Mutating a minibinder against CheE

The starting design is a helical minibinder of 70 residues that rests mainly on its first and fourth helices against its target, the chemotaxis protein CheE from Brevundimonas.

Target sequence: MTGARLVTVKSGLARQLSRPGGRSLADAERLADAALQTHRTDAFDELGRLVAQLETACTTRSPEDRVRAYALGASIVDLAGFFDTGPFYDAAYSLCDLIDRSRDSPLWSWDAVQVHVQALRLLHLAGLGNAGPDAAGLVAGLRRVVAAILD

Starting binder: MTLIEKLFVVYARDLLLAAGVITEEEANDEELLKEYVEEIKEEAKKETGKEEPWYKDLRRVWIEELKKNN

Modelled complex:
């Protein structure tokens, strides 16, 4: 028999840190982050697949690809944000900033999206944490591209 | 369930269990955890004004909500 829930999410949240034996919030965050790390390899592989799909959209450039690039960018930044991916995250953030600020605009630029995708592919191939000393310069270049289009 | 959805549930389970919000039995209830994730997505949407709040927005709003009810 399927029962209705008797306690709302808000009610549960209202009691969380007053419960005896609960950890500090900082400790709870640390433990939750540690649990995420067991999925790091799966996430690395999925990031590669997402970037490849976005790269394909950059070659076809259909109206449907614009919608798909939007969804893929959001997935890439979300997934990269679960882990410490360094310059890869910064590049993914720049991509989503570009997409979010240009999505309903004649300023949409497939060339700018493609430049971000190429940077993400390079950073992913370098193993995320093994990016060369030029990773910061690469990210700075992406930010200049976004500024030139949208500022 | 996508990898991203799975990771949200993983984060929710361990955060809420360690913070004492849910019991170990509740932590094994995937549908309950998904409901917590959806509730905080709606709250983050209201706070940030984004249609699709990013993971870091959800995390920040979640921690702020937990602090409020302490």
């Amino acid at each position: 028999m399927t029962g209705a829930r008797l306690v709302t999410v808000k009610s549960g949240l209202a009691r969380q840190l007053s419960r005896p034996g609960g950890r500090s919030l900082a400790d709870a965050e640390r433990l939750a982050d540690a649990a995420l790390q067991t999925h790091r390899t799966d996430a690395f592989d999925e990031l590669g697949r997402l970037v490849a799909q976005l790269e394909t959209a950059c070659t076809t450039r259909s109206p449907e690809d614009r919608v798909r690039a939007y969804a893929l960018g959001a997935s890439i930044v979300d997934l990269a944000g679960f882990f410490d991916t360094g310059p890869f995250y910064d590049a993914a953030y720049s991509l989503c900033d570009l997409i979010d600020r240009s999505r309903d605009s004649p300023l949409w630029s497939w060339d700018a999206v493609q430049v971000h995708v190429q940077a993400l592919r390079l950073l992913h191939l370098a193993g995320l944490g093994n990016a060369g000393p030029d990773a910061a310069g690469l990210v700075a270049g992406l930010r200049r591209v976004v500024a030139a289009i949208l500022d | 369930m996508t990898l991203i959805e799975k990771l949200f549930v993983v984060y929710a389970r361990d955060l809420l269990l360690a913070a004492g919000v849910i019991t170990e039995e509740e932590a094994n209830d995937e549908e309950l955890l998904k409901e917590y994730v959806e509730e905080i997505k709606e709250e983050a949407k209201k706070e940030t004004g984004k249609e699709e709040p990013w993971y870091k927005d959800l995390r920040r709003v979640w921690i702020e909500e937990l602090k409020k009810n302490n």

Along the binder's first helix, Leu3, Ile4, Leu7 and Phe8 cover a hydrophobic patch that includes CheE Leu36, Leu79, Phe82 and Phe83, while later turns follow CheE Ala35, Ala32 and Ala28. The fourth helix runs from CheE Asp78, past the acidic CheE Glu29 and Asp33, to CheE Leu25.

Every structure and binding effect here is computed rather than measured. Each candidate adds binder mutations to the reference, the best design so far, and is compared with it. Target residues carry the name CheE; all others are the binder's.

Candidate 1. Q: T23S changes a loop threonine that grazes CheE Arg19, and R59V replaces a fourth-helix arginine salt-bridged to CheE Glu29 and Asp33. Is affinity gained or lost?

A: Predicted affinity falls, so the starting design remains the reference. Ser23 makes no lasting contact, and Val59 only brushes CheE Glu29. Losing a positive charge beside an acidic patch is a likely cause, although the two mutations are not separated.

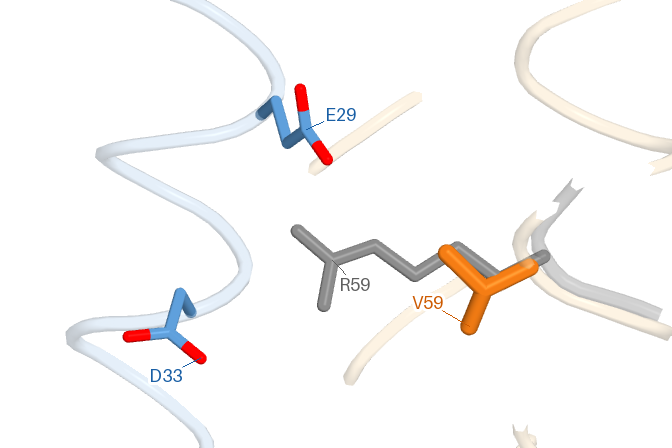
R59V beside CheE Glu29 and Asp33, with the old side chain gray, the new one orange and target residues blue. Each close-up shows one of several predicted models, with close polar atoms joined by dashes; the text counts only contacts that most of the models share.

Candidate 2. Q: In the fourth helix, I63Q replaces an isoleucine lying against CheE Leu25 and Glu29, and E65Q changes a glutamate with no stable target contact. What follows for target engagement?

A: Engagement is predicted to weaken, and neither mutation is kept. Gln63 hydrogen-bonds to CheE Glu29 but leaves CheE Leu25, while Gln65 stays unengaged. The polar bond may not repay the lost hydrophobic packing.

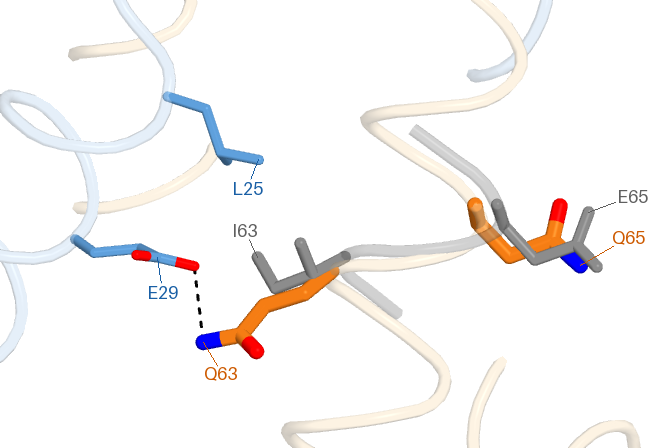
I63Q and E65Q, shown with CheE Leu25 and Glu29.

Candidate 3. Q: L15V shortens a first-helix leucine touching CheE Ala28 and Glu29, and I63V shortens the isoleucine against CheE Leu25 and Glu29. Is this candidate going to bind worse?

A: Yes, it is expected to bind worse, and the reference stands. Val15 meets CheE Ala32 instead, and Val63 keeps only CheE Leu25. Although Leu66 picks up CheE Leu17, the smaller side chains probably fill the interface less well.

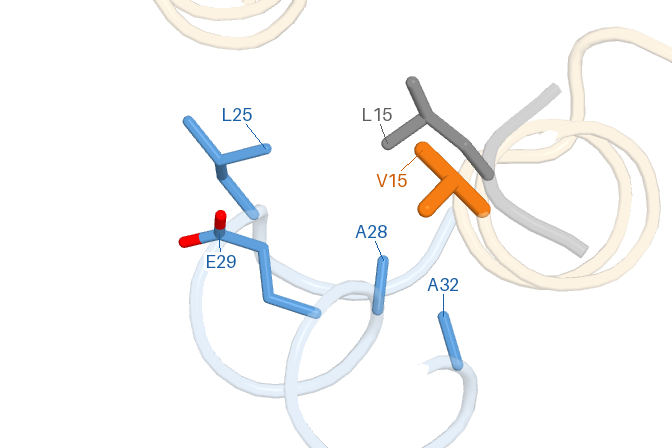
L15V among CheE Leu25, Ala28, Glu29 and Ala32.

Candidate 4. Q: In the fourth helix, Tyr55 lies against CheE Asp78, Gly81 and Phe82, with a backbone hydrogen bond to that aspartate, and Leu66 touches CheE Leu25. Do Y55L and L66N compromise recognition?

A: Yes, predicted recognition suffers greatly, and both are dropped. The binder cannot be placed reliably, so its new contacts are unknown. Removing an aromatic ring and a hydrophobic contact together may loosen both ends of the helix.

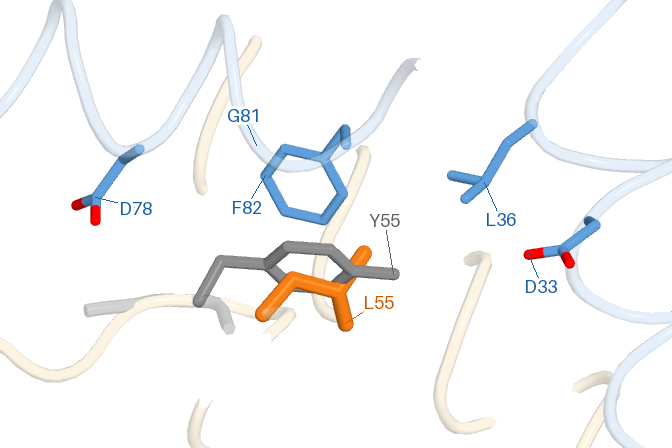
Y55L with CheE Asp33, Leu36, Asp78, Gly81 and Phe82.

Candidate 5. Q: E51D shortens a loop glutamate that has no settled partner on the target, and Y55R replaces the ring against CheE Asp78, Gly81 and Phe82. Does affinity rise or fall?

A: Computed affinity falls, leaving the reference unchanged. Asp51 grazes CheE Tyr70. Arg55 still touches CheE Asp78 and Phe82 but lacks the backbone hydrogen bond; Leu3 also loses CheE Leu79, and Val10 loses CheE Leu36. Despite the nearby acid, this site seems to suit a ring better than a flexible, positive side chain.

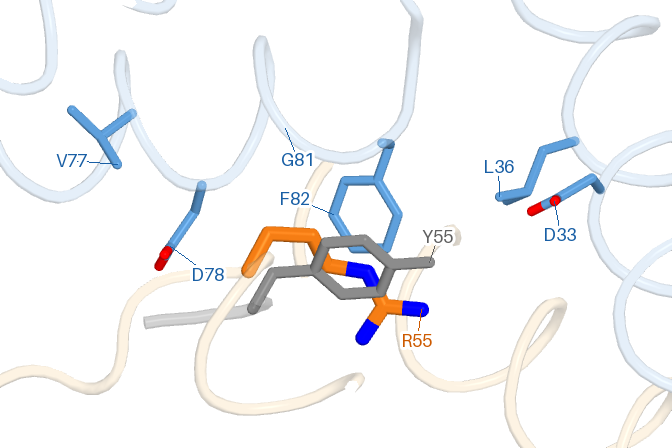
Y55R with CheE Asp33, Leu36, Val77, Asp78, Gly81 and Phe82.

Candidate 6. Q: L15E puts an acid where leucine meets CheE Ala28 and Glu29. A18V enlarges a first-helix alanine that touches CheE Ala28 and bonds backbone to backbone with CheE Arg23. How does engagement respond?

A: It is predicted to be much weaker, and the candidate is set aside. Glu15 sits close to CheE Glu29, and Val18 contacts CheE Arg23, Ala28 and Leu31. Contacts appear at CheE Val9 and Leu13, but Lys67 loses CheE Leu25. Repulsion between the glutamates is a plausible cause, though the bulkier valine may contribute.

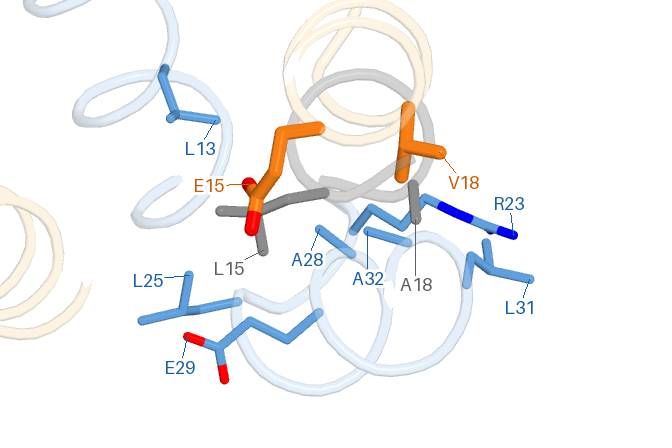
A18V and L15E near CheE Arg23, Ala28, Glu29, Leu31 and Ala32.

Candidate 7. Q: F8E replaces a first-helix ring touching CheE Phe82, and W54N replaces a loop tryptophan lying against CheE Val77, Tyr93 and Cys96. Will binding be worse?

A: No, predicted binding is far better, and this candidate becomes the reference. Glu8 still touches CheE Phe82 but lies near the like-charged CheE Asp78, while Asn54 only skims CheE Asp78 and Tyr89. These contacts do not explain the gain. Elsewhere Ile4 reaches CheE Asp78 and Tyr55 reaches CheE Leu36, so shedding bulk may let the helices settle better. Neither mutation can be credited alone.

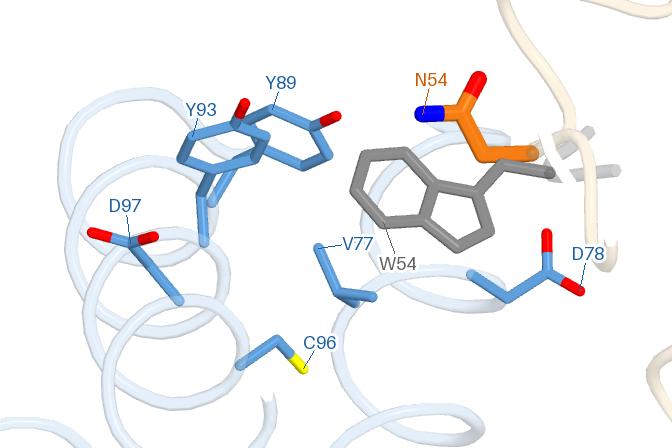
W54N with CheE Val77, Asp78, Tyr89, Tyr93, Cys96 and Asp97.

Candidate 8. Q: V21L lengthens a loop valine that touches CheE Gln16 in the starting design. Y55F removes the hydroxyl from the ring now against CheE Leu36, Gly81 and Phe82. Is recognition compromised?

A: No, modelled recognition improves, and both mutations join the reference. Leu21 rests against CheE Leu17 and Arg19, with backbone hydrogen bonds to CheE Gln16 and Arg19, and Ala18 gains a backbone bond to CheE Arg23. Phe55 retains CheE Leu36 and Phe82 and the backbone bond to CheE Asp78. The hydroxyl appears dispensable and the loop may be better seated, but either mutation could supply the gain.

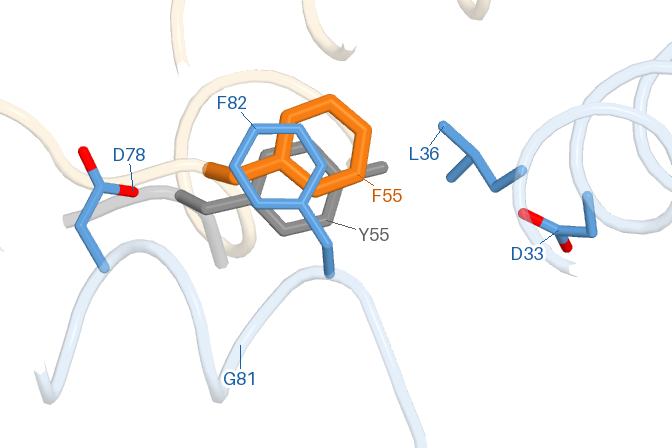
Y55F with CheE Asp33, Leu36, Asp78, Gly81 and Phe82.

Candidate 9. Q: L15V trims the leucine now lying on CheE Ala28 and Ala32, and E52F puts a ring at a loop position with no regular target contact. Does the candidate gain or lose affinity?

A: It loses a great deal of predicted affinity and is not kept. Val15 holds only CheE Ala28, and Phe52 brushes CheE Tyr70. The binder shifts, adding contacts at CheE Val9 and Leu13 but losing backbone bonds to CheE Gln16, Gly22 and Arg23. As in candidate 3, valine may be too short to span this surface.

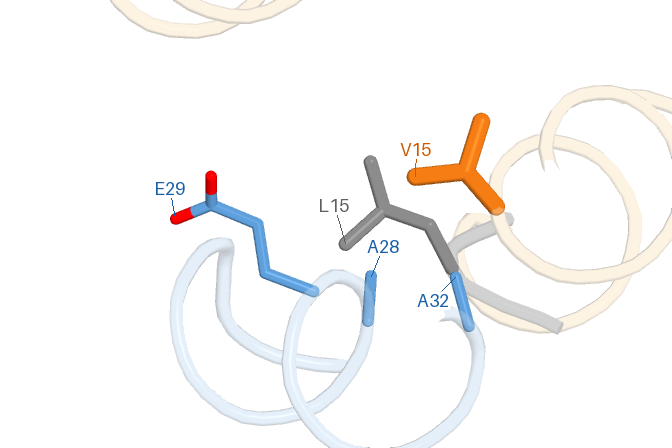
L15V beside CheE Ala28, Glu29 and Ala32.

Candidate 10. Q: E52F, at the same unengaged loop position, comes with W62Y, which replaces a fourth-helix tryptophan touching CheE Leu13. What is the consequence for engagement?

A: Little or no change is predicted, so the reference stays. Phe52 grazes CheE Tyr70, and Tyr62 has no lasting contact. The binder shifts, bringing Leu15 to CheE Glu29 and giving up backbone bonds to CheE Gln16 and Gly22. Those bonds seem expendable, and the apparent tolerance of E52F points toward L15V as the liability in candidate 9.

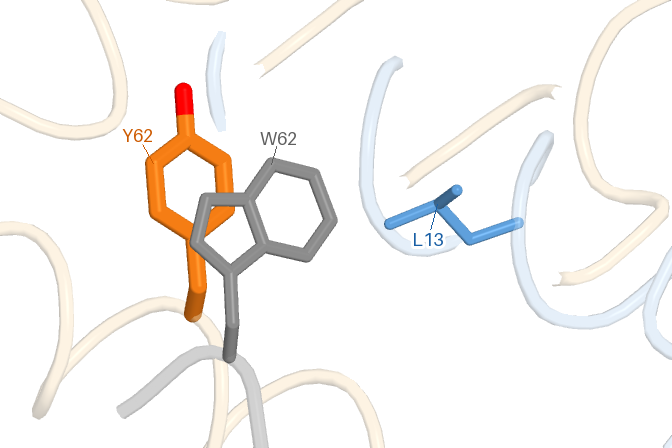
W62Y beside CheE Leu13.

Candidate 11. Q: E52F again changes the free loop glutamate, and R59K replaces the arginine that now salt-bridges CheE Asp33 and hydrogen-bonds to the backbone of CheE Phe82. Is this pair going to bind worse?

A: Yes, computed binding is worse, and the pair is dropped. Phe52 finds no stable partner. Lys59 keeps the salt bridge but not the hydrogen bond, and as the binder moves, Leu15 loses CheE Ala32 and Ala18 its bond to CheE Arg23. Charge alone may be insufficient: arginine's broad guanidinium group can bridge partners more readily than lysine's amine.

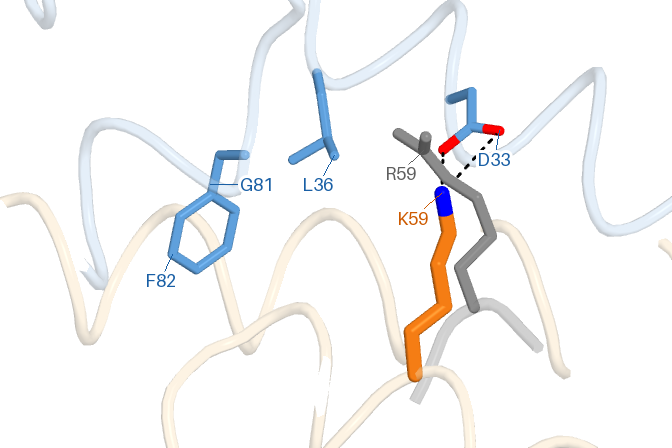
R59K with CheE Asp33, Leu36, Gly81 and Phe82.

Candidate 12. Q: V10I enlarges a first-helix valine against CheE Ala35 and His39, and W62Y replaces the tryptophan on CheE Leu13. Does recognition suffer?

A: No, predicted recognition is about the same, and the reference is retained. Ile10 keeps both partners, while Tyr62 leaves CheE Leu13. The binder shifts, trading backbone bonds at Ala19 and Leu21 for contacts with CheE Leu6 and Glu29. Position 10 apparently has room for the extra carbon, without evident benefit.

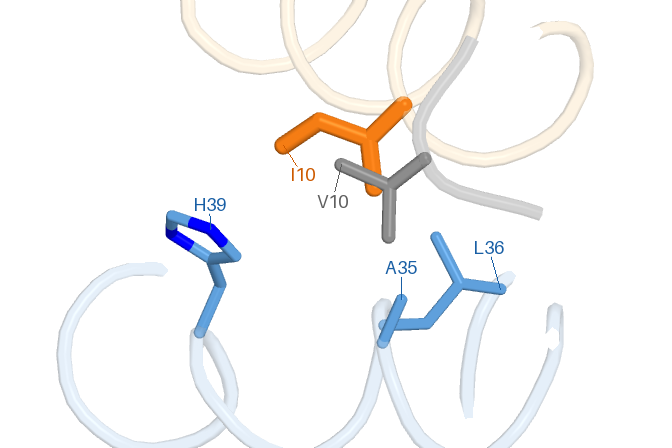
V10I beside CheE Ala35, Leu36 and His39.

Candidate 13. Q: A19L enlarges a first-helix alanine whose backbone bonds to that of CheE Gly22, and R59K replaces the arginine linking CheE Asp33 and Phe82. Which way does affinity move?

A: Predicted affinity drops, and neither mutation goes forward. Leu19 reaches CheE Leu13, Leu25 and Ala28, but the binder is displaced, losing backbone bonds to CheE Gln16, Arg19 and Gly22. Lys59 again keeps only its salt bridge. The loss shared with candidate 11 casts suspicion on lysine, though the effect of A19L is unresolved.

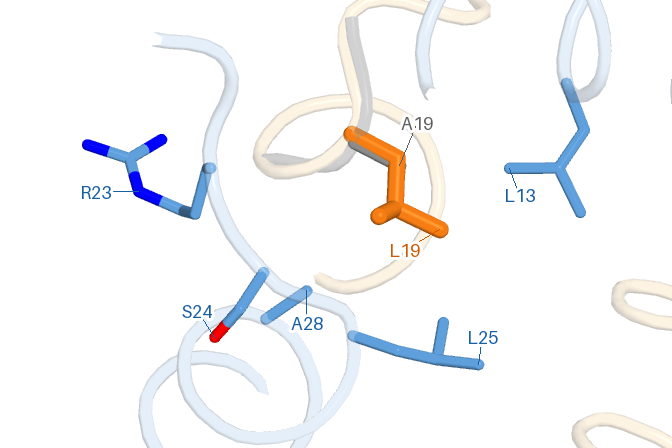
A19L with CheE Leu13, Arg23, Ser24, Leu25 and Ala28, the old binder overlaid on the new pose.

Candidate 14. Q: L15Y puts a ring where leucine meets CheE Ala28 and Ala32, and I63L moves the branch of the side chain against CheE Leu25 and Glu29. What happens to engagement?

A: Weaker engagement is expected, so the reference holds. Tyr15 spreads over CheE Leu25, Ala28, Glu29 and Ala32, while Leu63 keeps only CheE Glu29. Leu21 and Glu26 lose hydrogen bonds to the target. The ring may be too bulky here, or position 63 may need its hold on CheE Leu25.

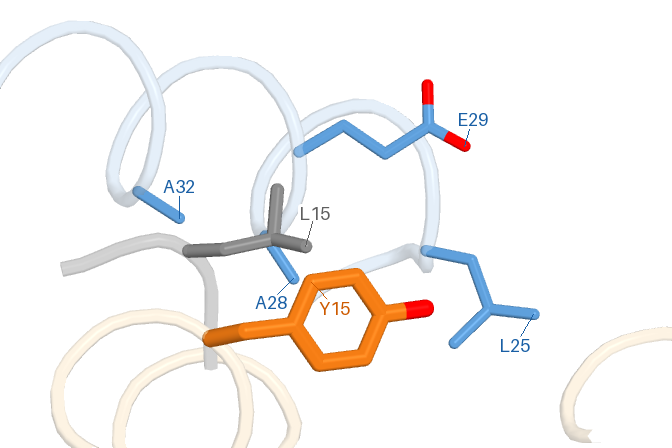
L15Y among CheE Leu25, Ala28, Glu29 and Ala32.

Candidate 15. Q: Leu7 nestles among CheE Leu36, His39, Phe82 and Phe83. Glu39, in the third helix, hydrogen-bonds to CheE Ser11 and the backbone of CheE Gly12 and Leu13. Do L7I and E39V compromise recognition?

A: Yes, modelled recognition is severely compromised, and both are discarded. Ile7 misses CheE Leu36, and Val39, whose side chain cannot hydrogen-bond, touches only CheE Lys10. Val10 loses CheE Ala35, and backbone bonds to CheE Gln16 and Asp78 disappear. Poorer hydrophobic fit, the lost polar anchor, or both could be responsible.

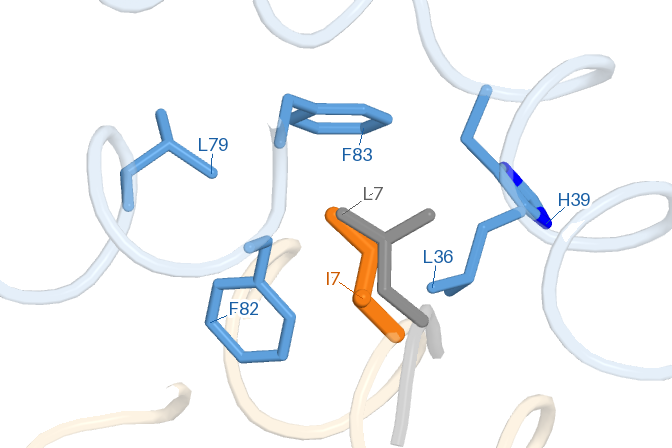
L7I among CheE Leu36, His39, Leu79, Phe82 and Phe83.

Candidate 16. Q: I22S replaces a loop isoleucine that lightly touches CheE Gln16 and Arg19, and K67M removes the charge of a fourth-helix lysine against CheE Leu25. Will this candidate bind worse?

A: Yes, worse binding is predicted, and it is not adopted. Met67 still meets CheE Leu25, but Ser22 has no stable contact. The binder shifts, parting Leu15 from CheE Ala32 and losing backbone bonds to CheE Gln16 and Gly22. Isoleucine may help shape the loop, though the contacts give no clear explanation.

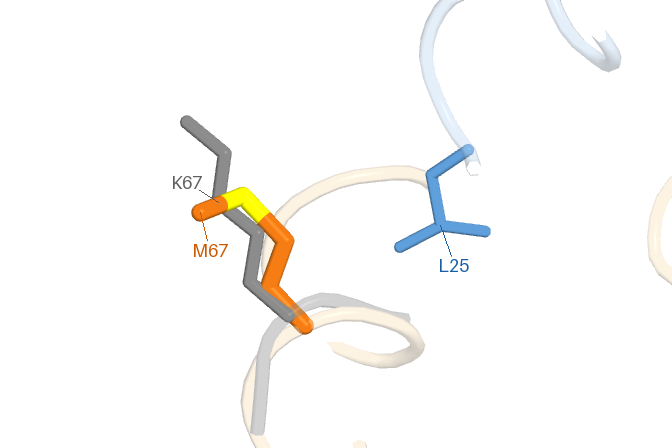
K67M beside CheE Leu25, the old binder overlaid on the new pose.

The best design overall is candidate 8, carrying F8E, V21L, W54N and Y55F. It is predicted to bind far better than the starting design, and its interface is modelled with confidence.

Final binder: MTLIEKLEVVYARDLLLAAGLITEEEANDEELLKEYVEEIKEEAKKETGKEEPNFKDLRRVWIEELKKNN

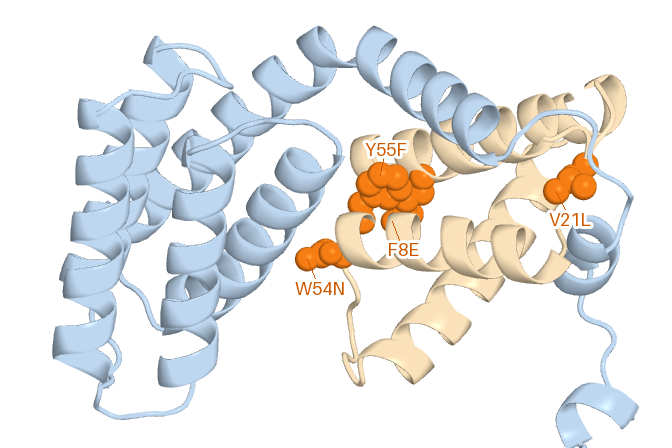
The final complex, with CheE pale blue, the binder pale orange and side chains that differ from the start as orange spheres.

Against CheE, the predictions favor a closely fitted, largely hydrophobic first helix: Leu3, Ile4 and Leu7 on the patch around CheE Leu79 and Phe82, and Leu15 across CheE Ala28 and Ala32. In the fourth helix they favor an aromatic ring at 55, arginine at 59 to link CheE Asp33 with the backbone of CheE Phe82, and isoleucine at 63 against CheE Leu25. Leu21 beside CheE Leu17 and the hydrogen-bonding Glu39 beside CheE Ser11 extend the interface. Glu8 and Asn54 are preferred as a pair over the original aromatic residues, while Ile10, Phe52 and Tyr62 appear tolerated.

Because mutations come in pairs, advice on any single position is an inference. With that caution, the predictions argue against a shorter, acidic or aromatic residue at 15, leucine or arginine at 55, valine or lysine at 59, glutamine, valine or leucine at 63, and the pairs L7I with E39V and I22S with K67M.